User: What surface does this 75-residue minibinder cover on its target, a methyltransferase domain?

Target: MKRILDACCGSRMFWFDKSNQDVIFMDKRQLQTNLCDGRKLEVNPDIVADFRNMPFDDESFYMVVFDPPHLLRGGDKSWLVQKYGRLNETWPEDLKQGFDECMRVLKPNGTLIFKWNEEQIKLSEILKVIDYVPLIGNKRSKTHWLVFMKGAEQ

Starting binder: GEEEFEAAVAEVVKAGVIKNPEDVRLYGKQAMKEFGLTPEQVRRVFKAYRPQSVEEMDEALEKAVKKVKKEEAEN

Structure prediction before any mutation:
């Protein structure tokens, strides 16, 4: 039984072990392309699914990592959009639905780790939209790592 | 350094129709991180191409990457 979900795995860039047997790698995209410097970019999830409607039962995972697209602007041919994905103009509702699904599939007292680059959309705008409060976090440049706990009191 | 990069951002925003400096910073910084471009290389390509959209900015950055890779292969 897999204990961890990576809900928007992309190229699995932050995993020390990109084939960790305890992780389900999920993304709604599946693609392979070449970067302009000759390296390959591959998004190859174990499960292709939309984070707004995850194909998992309630309370399935001890930990969920949620690194959704943080780009609102950019074309489909952009390497950055291919690497990270792109949000729609409906992003406030989409991200709220995504957070709700992350919490649904977490076990009681489970941990949600949220990664967000705030260059285009400030973190404060995300926190206004969701119903959850982060416990701890760190920021490096414009990238945040935030930790939430399912069932933590407000 | 960082000062050269921020100057490049300001030039693109002031000279072009890209109204969102955060887009310029994001695309520029990510190209620097991903492909190893220096702030000077980013500044040079933005000055030369004066991109008017996020797509044109991305194209300009890719041209800079290809030029650097070509020069490295010739050395």

Reply: Its second and fourth helices cover the target's helical Trp79 and Leu80, the stretch from Leu35 to Arg39, and loops bearing Arg73, Glu119 and Gln120. All structures and binding effects here are computed, not measured.

User: Binder Arg25 grazes target Glu119, and Glu62 rests against target Cys36 and Trp79. Does R25H/E62I make a better binder?

Reply: No, it is predicted to be on par with the start, which stays. His25 hydrogen-bonds to target Glu119 and Ile62 keeps both neighbours, suggesting that position 62 needs no charge.

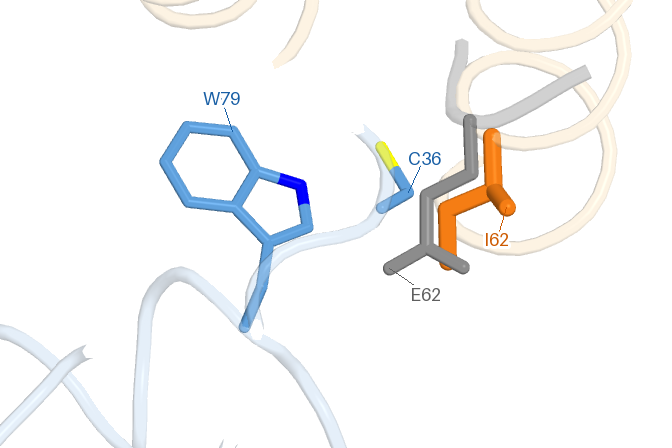
E62I beside target Cys36 and Trp79, with the old side chain gray, the new one orange and target residues blue. Only one of the repeated predictions is pictured each time, with dashes for its possible hydrogen bonds; some don't hold up in repeat predictions, and the text doesn't count them.

User: Binder Phe35 meets target Leu35, Cys36, Asp37 and Trp79, while loop residue Arg50 has no steady partner. Does F35Y/R50G gain affinity?

Reply: No, predicted affinity falls, and no reliable pose emerges. The added hydroxyl may be hard to bury, or glycine may loosen the loop.

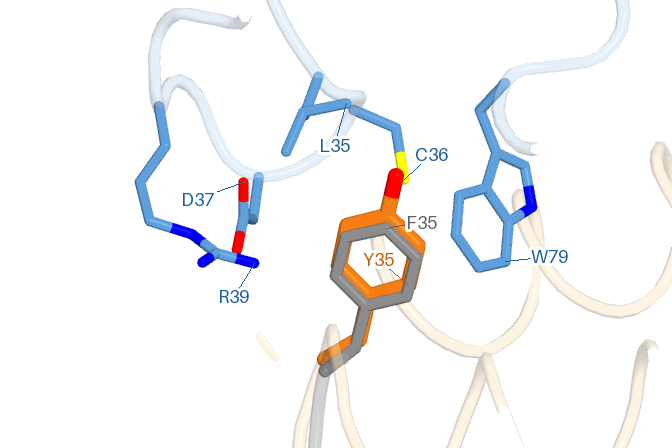
F35Y among target Leu35, Cys36, Asp37 and Trp79.

User: Binder Glu34 forms salt bridges with target Arg39 and Lys83, and Lys69 touches target Asp37. Would E34Y/K69S outcompete the start?

Reply: No, it would be expected to lose. Its placement is uncertain, but neutral tyrosine cannot replace those salt bridges, a plausible cost.

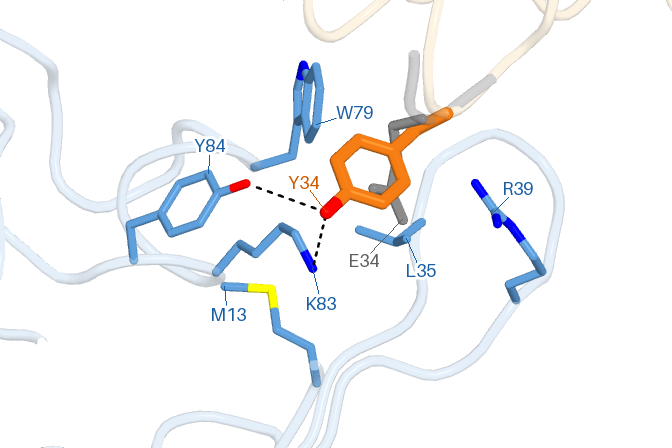
E34Y near target Arg39, Trp79 and Lys83.

User: Binder Glu22 pairs with target Arg73. Is E22D/F35Y, which also revisits the ring beside target Trp79, a better binder?

Reply: No, it is modelled as poorer, with no dependable pose. Both Tyr35 variants lose, casting suspicion on the hydroxyl, though neither isolates it.

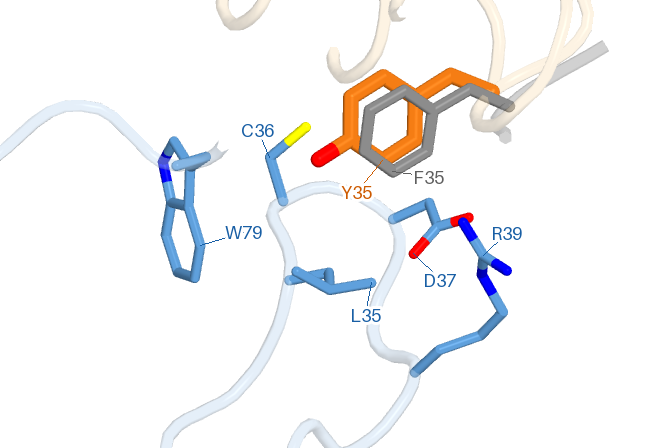
F35Y beside target Cys36, Arg39 and Trp79.

User: Binder Gln30 lies against target Trp79 and Leu80, and Phe35 shares that tryptophan. Does Q30M/F35I raise affinity?

Reply: No, computed affinity drops, and the contacts are unresolved. Branched isoleucine may cover this patch less well than a flat ring, although Met30 could also contribute.

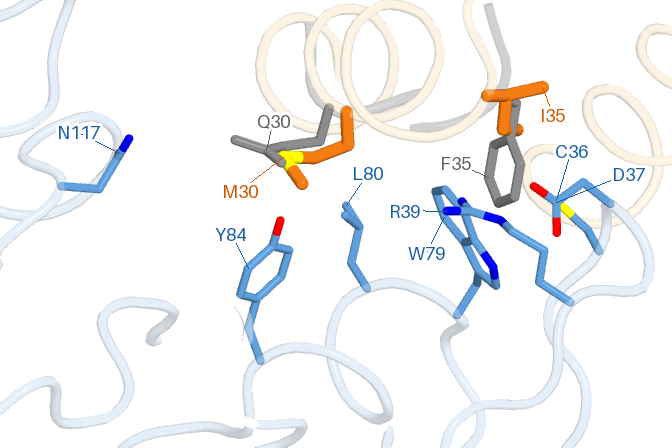
Q30M/F35I near target Cys36, Trp79, Leu80 and Tyr84.

User: Binder Leu26 touches target Leu71, Leu80, Glu119 and Gln120. Would L26G win against the start?

Reply: No, it is predicted to lose, without a convincing pose. Glycine probably leaves a gap between the target leucines and may destabilize the binder's second helix.

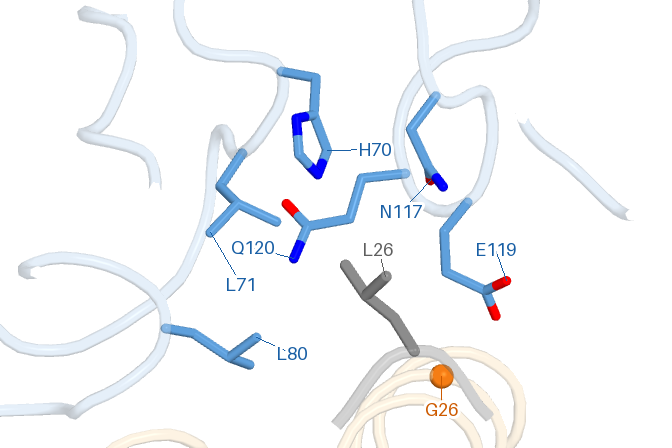
L26G among target Leu71, Leu80, Glu119 and Gln120.

User: E34D/F35L shrinks the binder residues facing target Arg39, Lys83 and Trp79. Does it bind better?

Reply: No, its predicted binding is poorer. No trustworthy arrangement emerges; shorter reach and lost aromatic packing are both possible causes.

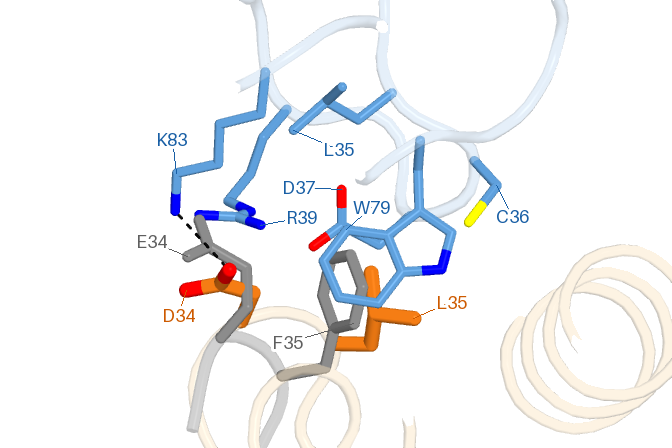
E34D/F35L beside target Arg39, Trp79 and Lys83.

User: Binder Glu62 contacts target Cys36 and Trp79, and Val65 contacts target Cys36 and Asp37. Is E62I/V65E an affinity gain?

Reply: No, modelled affinity declines, and the pose is uncertain. Since Ile62 is tolerated alongside His25, the likelier cause is Glu65 bringing negative charge near target Asp37.

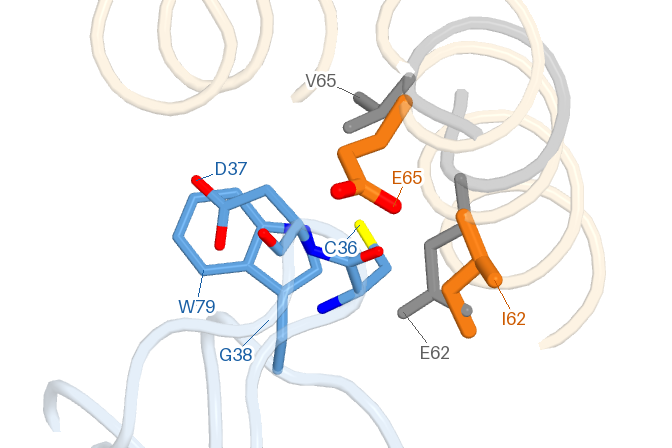
E62I/V65E laid onto the earlier design's pose, near target Cys36, Asp37 and Trp79.

User: Binder Leu26 sits against target Leu71 and Leu80, while Val54 scarcely reaches target Gly74. Would L26I/V54I outcompete the start?

Reply: Yes, it is predicted to, and becomes the best design so far. Ile26 keeps target Leu71, Glu119 and Gln120 but loses Leu80, while Ile54 meets target Arg73 and Gly74. Its extra carbon may fill a gap, though either edit could be responsible.

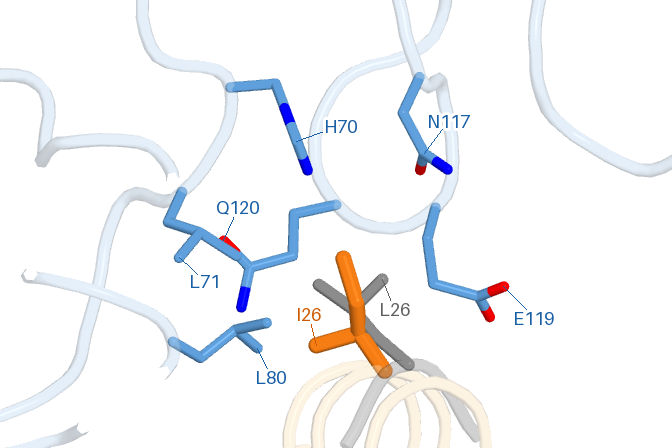
L26I among target Leu71, Leu80, Glu119 and Gln120.

User: In that design, Glu34 bridges target Arg39 and Lys83, and Asp58 hydrogen-bonds to target Ser78. Is E34D/D58E a better binder?

Reply: No, it is computed to be poorer. Glu58 adds contacts with target Trp79, and Asp34 keeps the salt bridge to target Lys83 but loses the one to Arg39. The shorter acid apparently cannot span both.

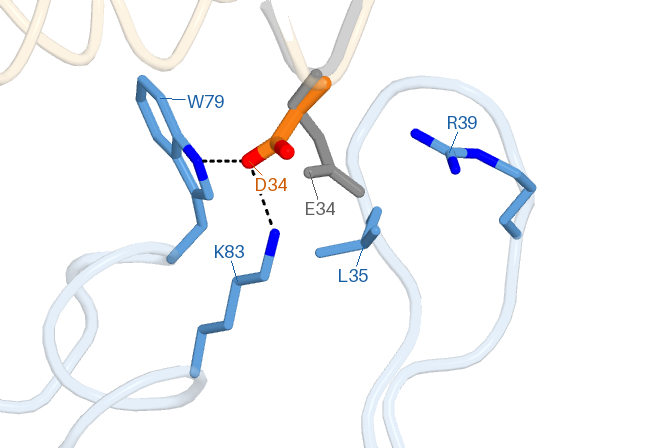
E34D near target Arg39, Trp79 and Lys83.

User: Binder Gln30 leans on target Trp79 and Leu80. Is Q30E a gain-of-affinity edit?

Reply: Yes, predicted affinity improves, and the edit carries forward. Glu30 keeps both contacts and adds packing and a hydrogen bond with target Tyr84. A carboxylate probably suits that hydroxyl and the positive charge of nearby target Lys83.

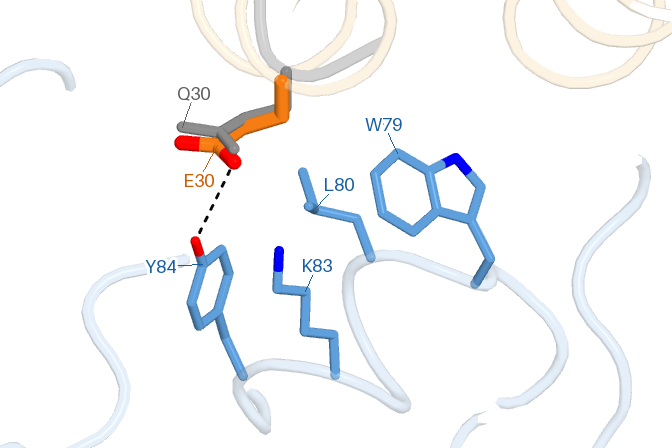
Q30E beside target Trp79, Leu80, Lys83 and Tyr84.

User: Binder Ala31 just brushes target Trp79, and Glu34 holds target Arg39 and Lys83. Would A31I/E34L outcompete the best design so far?

Reply: No, it is expected to lose heavily, and has no reliable pose. Leucine forfeits the salt bridges, and isoleucine may crowd the tryptophan.

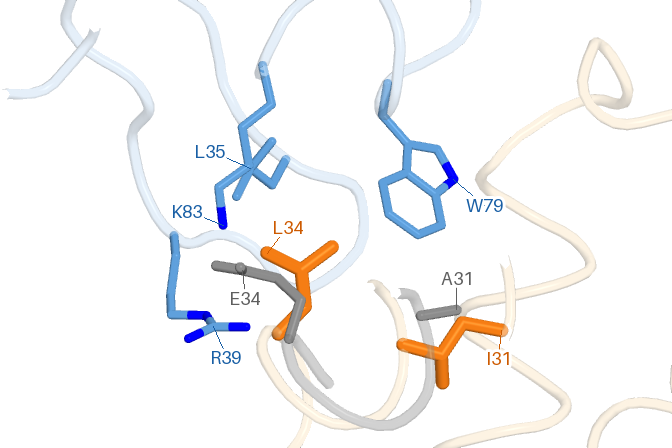
A31I/E34L near target Arg39, Trp79 and Lys83.

User: Binder Tyr27 hydrogen-bonds to the target's Arg73 backbone and touches its Leu80. Does Y27L/A31M, also enlarging the alanine by target Trp79, bind better?

Reply: No, predicted binding is far poorer. With the placement unresolved, losing tyrosine's ring and hydroxyl or overfilling position 31 are both plausible explanations.

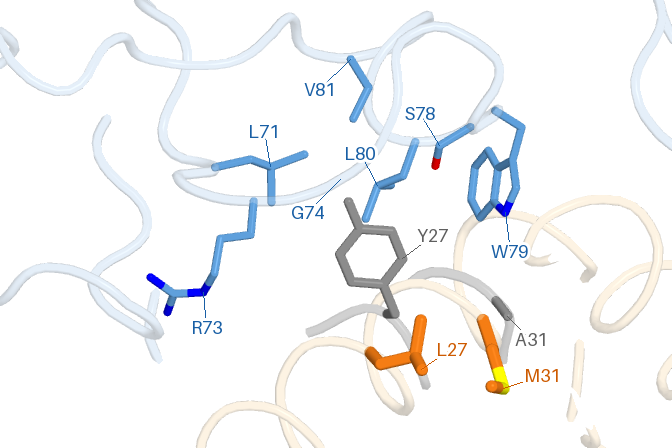
Y27L/A31M laid onto the earlier design's pose, near target Arg73, Trp79 and Leu80.

User: Binder Lys66 only skims target Cys36, while Glu34 pairs with target Arg39 and Lys83. Does E34R/K66G increase affinity?

Reply: No, computed affinity falls sharply, leaving no credible pose. Arginine probably repels those positive partners, and glycine may weaken the fourth helix.

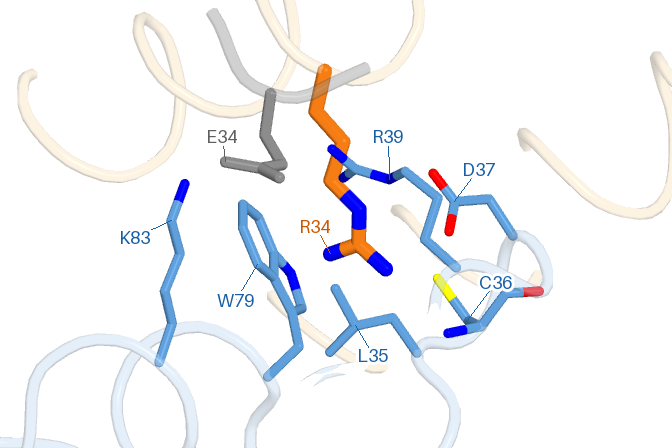
E34R beside target Arg39, Trp79 and Lys83.

User: Binder Asp23 pairs with target Arg73 and hydrogen-bonds to target Gln120; Lys69 bonds to the target's Asp37 backbone. Would D23H/K69H win the competition?

Reply: No, it is predicted to fall far behind. Its contacts are uncertain, but histidine offers neither aspartate's negative charge nor lysine's reach, and either loss could matter.

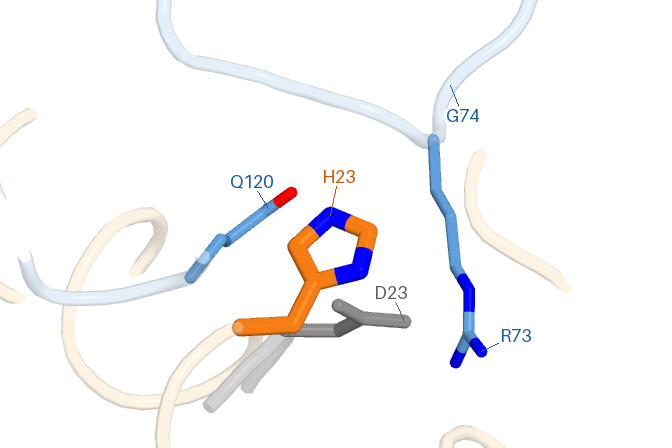
D23H near target Arg73, Gly74 and Gln120.

User: Binder Glu30 contacts target Trp79, Leu80 and Tyr84, while Glu55 has no consistent partner. Is E30M/E55L a better binder?

Reply: No, it is modelled as much poorer, without a settled pose. Methionine likely sacrifices the hydrogen bond to target Tyr84, though removing either acid could hurt.

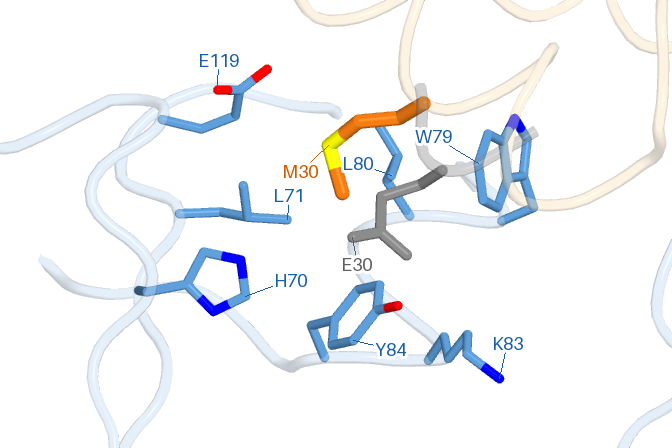
E30M among target Trp79, Leu80, Lys83 and Tyr84.

User: Binder loop residue Val17 makes no lasting target contact, and Asp58 hydrogen-bonds to target Ser78. Does V17L/D58S gain affinity?

Reply: Yes, predicted affinity rises, making this the best design so far. Leu17 still has no steady partner, and Ser58 simply rests against target Ser78. Elsewhere, binder Arg25 replaces Lys29 in pairing with target Glu119, Ile26 reaches target Leu80, and Tyr27 trades its bond to target Arg73 for contact with Gly74. The interface may settle differently, but neither edit can be credited alone.

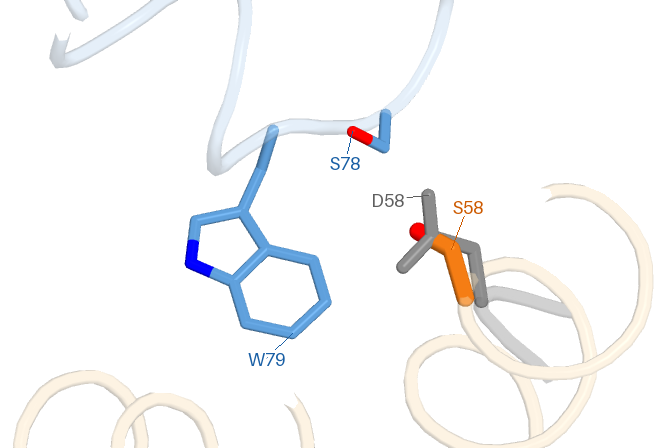
D58S beside target Ser78 and Trp79.

User: Binder Glu55 now touches target Gly75 and hydrogen-bonds to the backbone of target Asp76 and Lys77. Would E55Y outcompete this design?

Reply: No, it is expected to lose by a wide margin. Tyr55 finds no steady contact, and binder Tyr27 and Ser58 lose contacts with the same target loop, although Glu30 regains target Tyr84. Glu55 probably anchors that loop by accepting backbone hydrogen bonds.

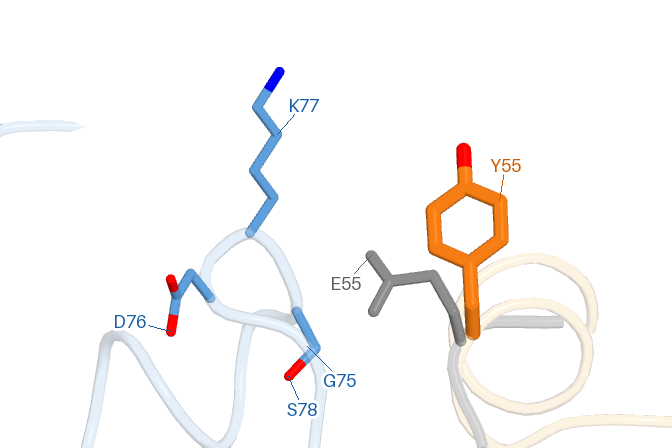
E55Y near target Gly75, Asp76, Lys77 and Ser78.

User: Which design is best overall?

Reply: The one carrying V17L/L26I/Q30E/V54I/D58S, which has a confidently modelled interface and is predicted to bind far better than the start.

Final binder: GEEEFEAAVAEVVKAGLIKNPEDVRIYGKEAMKEFGLTPEQVRRVFKAYRPQSIEEMSEALEKAVKKVKKEEAEN

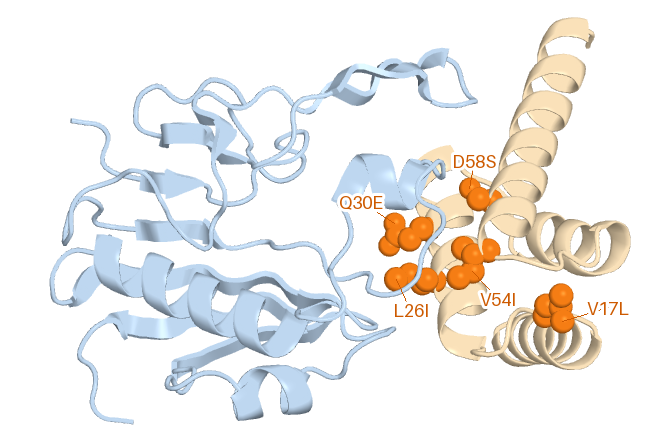
The final complex, with the target pale blue, the binder pale orange and side chains that differ from the start as orange spheres.

User: What does this target want from a binder?

Reply: The predictions favor well-placed acids: binder Glu34 between target Arg39 and Lys83, Glu22 and Asp23 by target Arg73, and Glu55 against the target's Asp76 and Lys77 backbone. Glutamate also beats glutamine at binder position 30, although its bond to target Tyr84 is absent from the final model.

For packing, they favor binder Phe35, Tyr27 and a small Ala31 around target Trp79, with isoleucines at 26 and 54, and Ser58 together with Leu17. They disfavor glycine at 26 and tyrosine at 55. Less certainly, because those edits come in pairs, they argue against replacing Phe35, shortening or neutralizing Glu34, reversing its charge, or placing an acid at 65 beside target Asp37.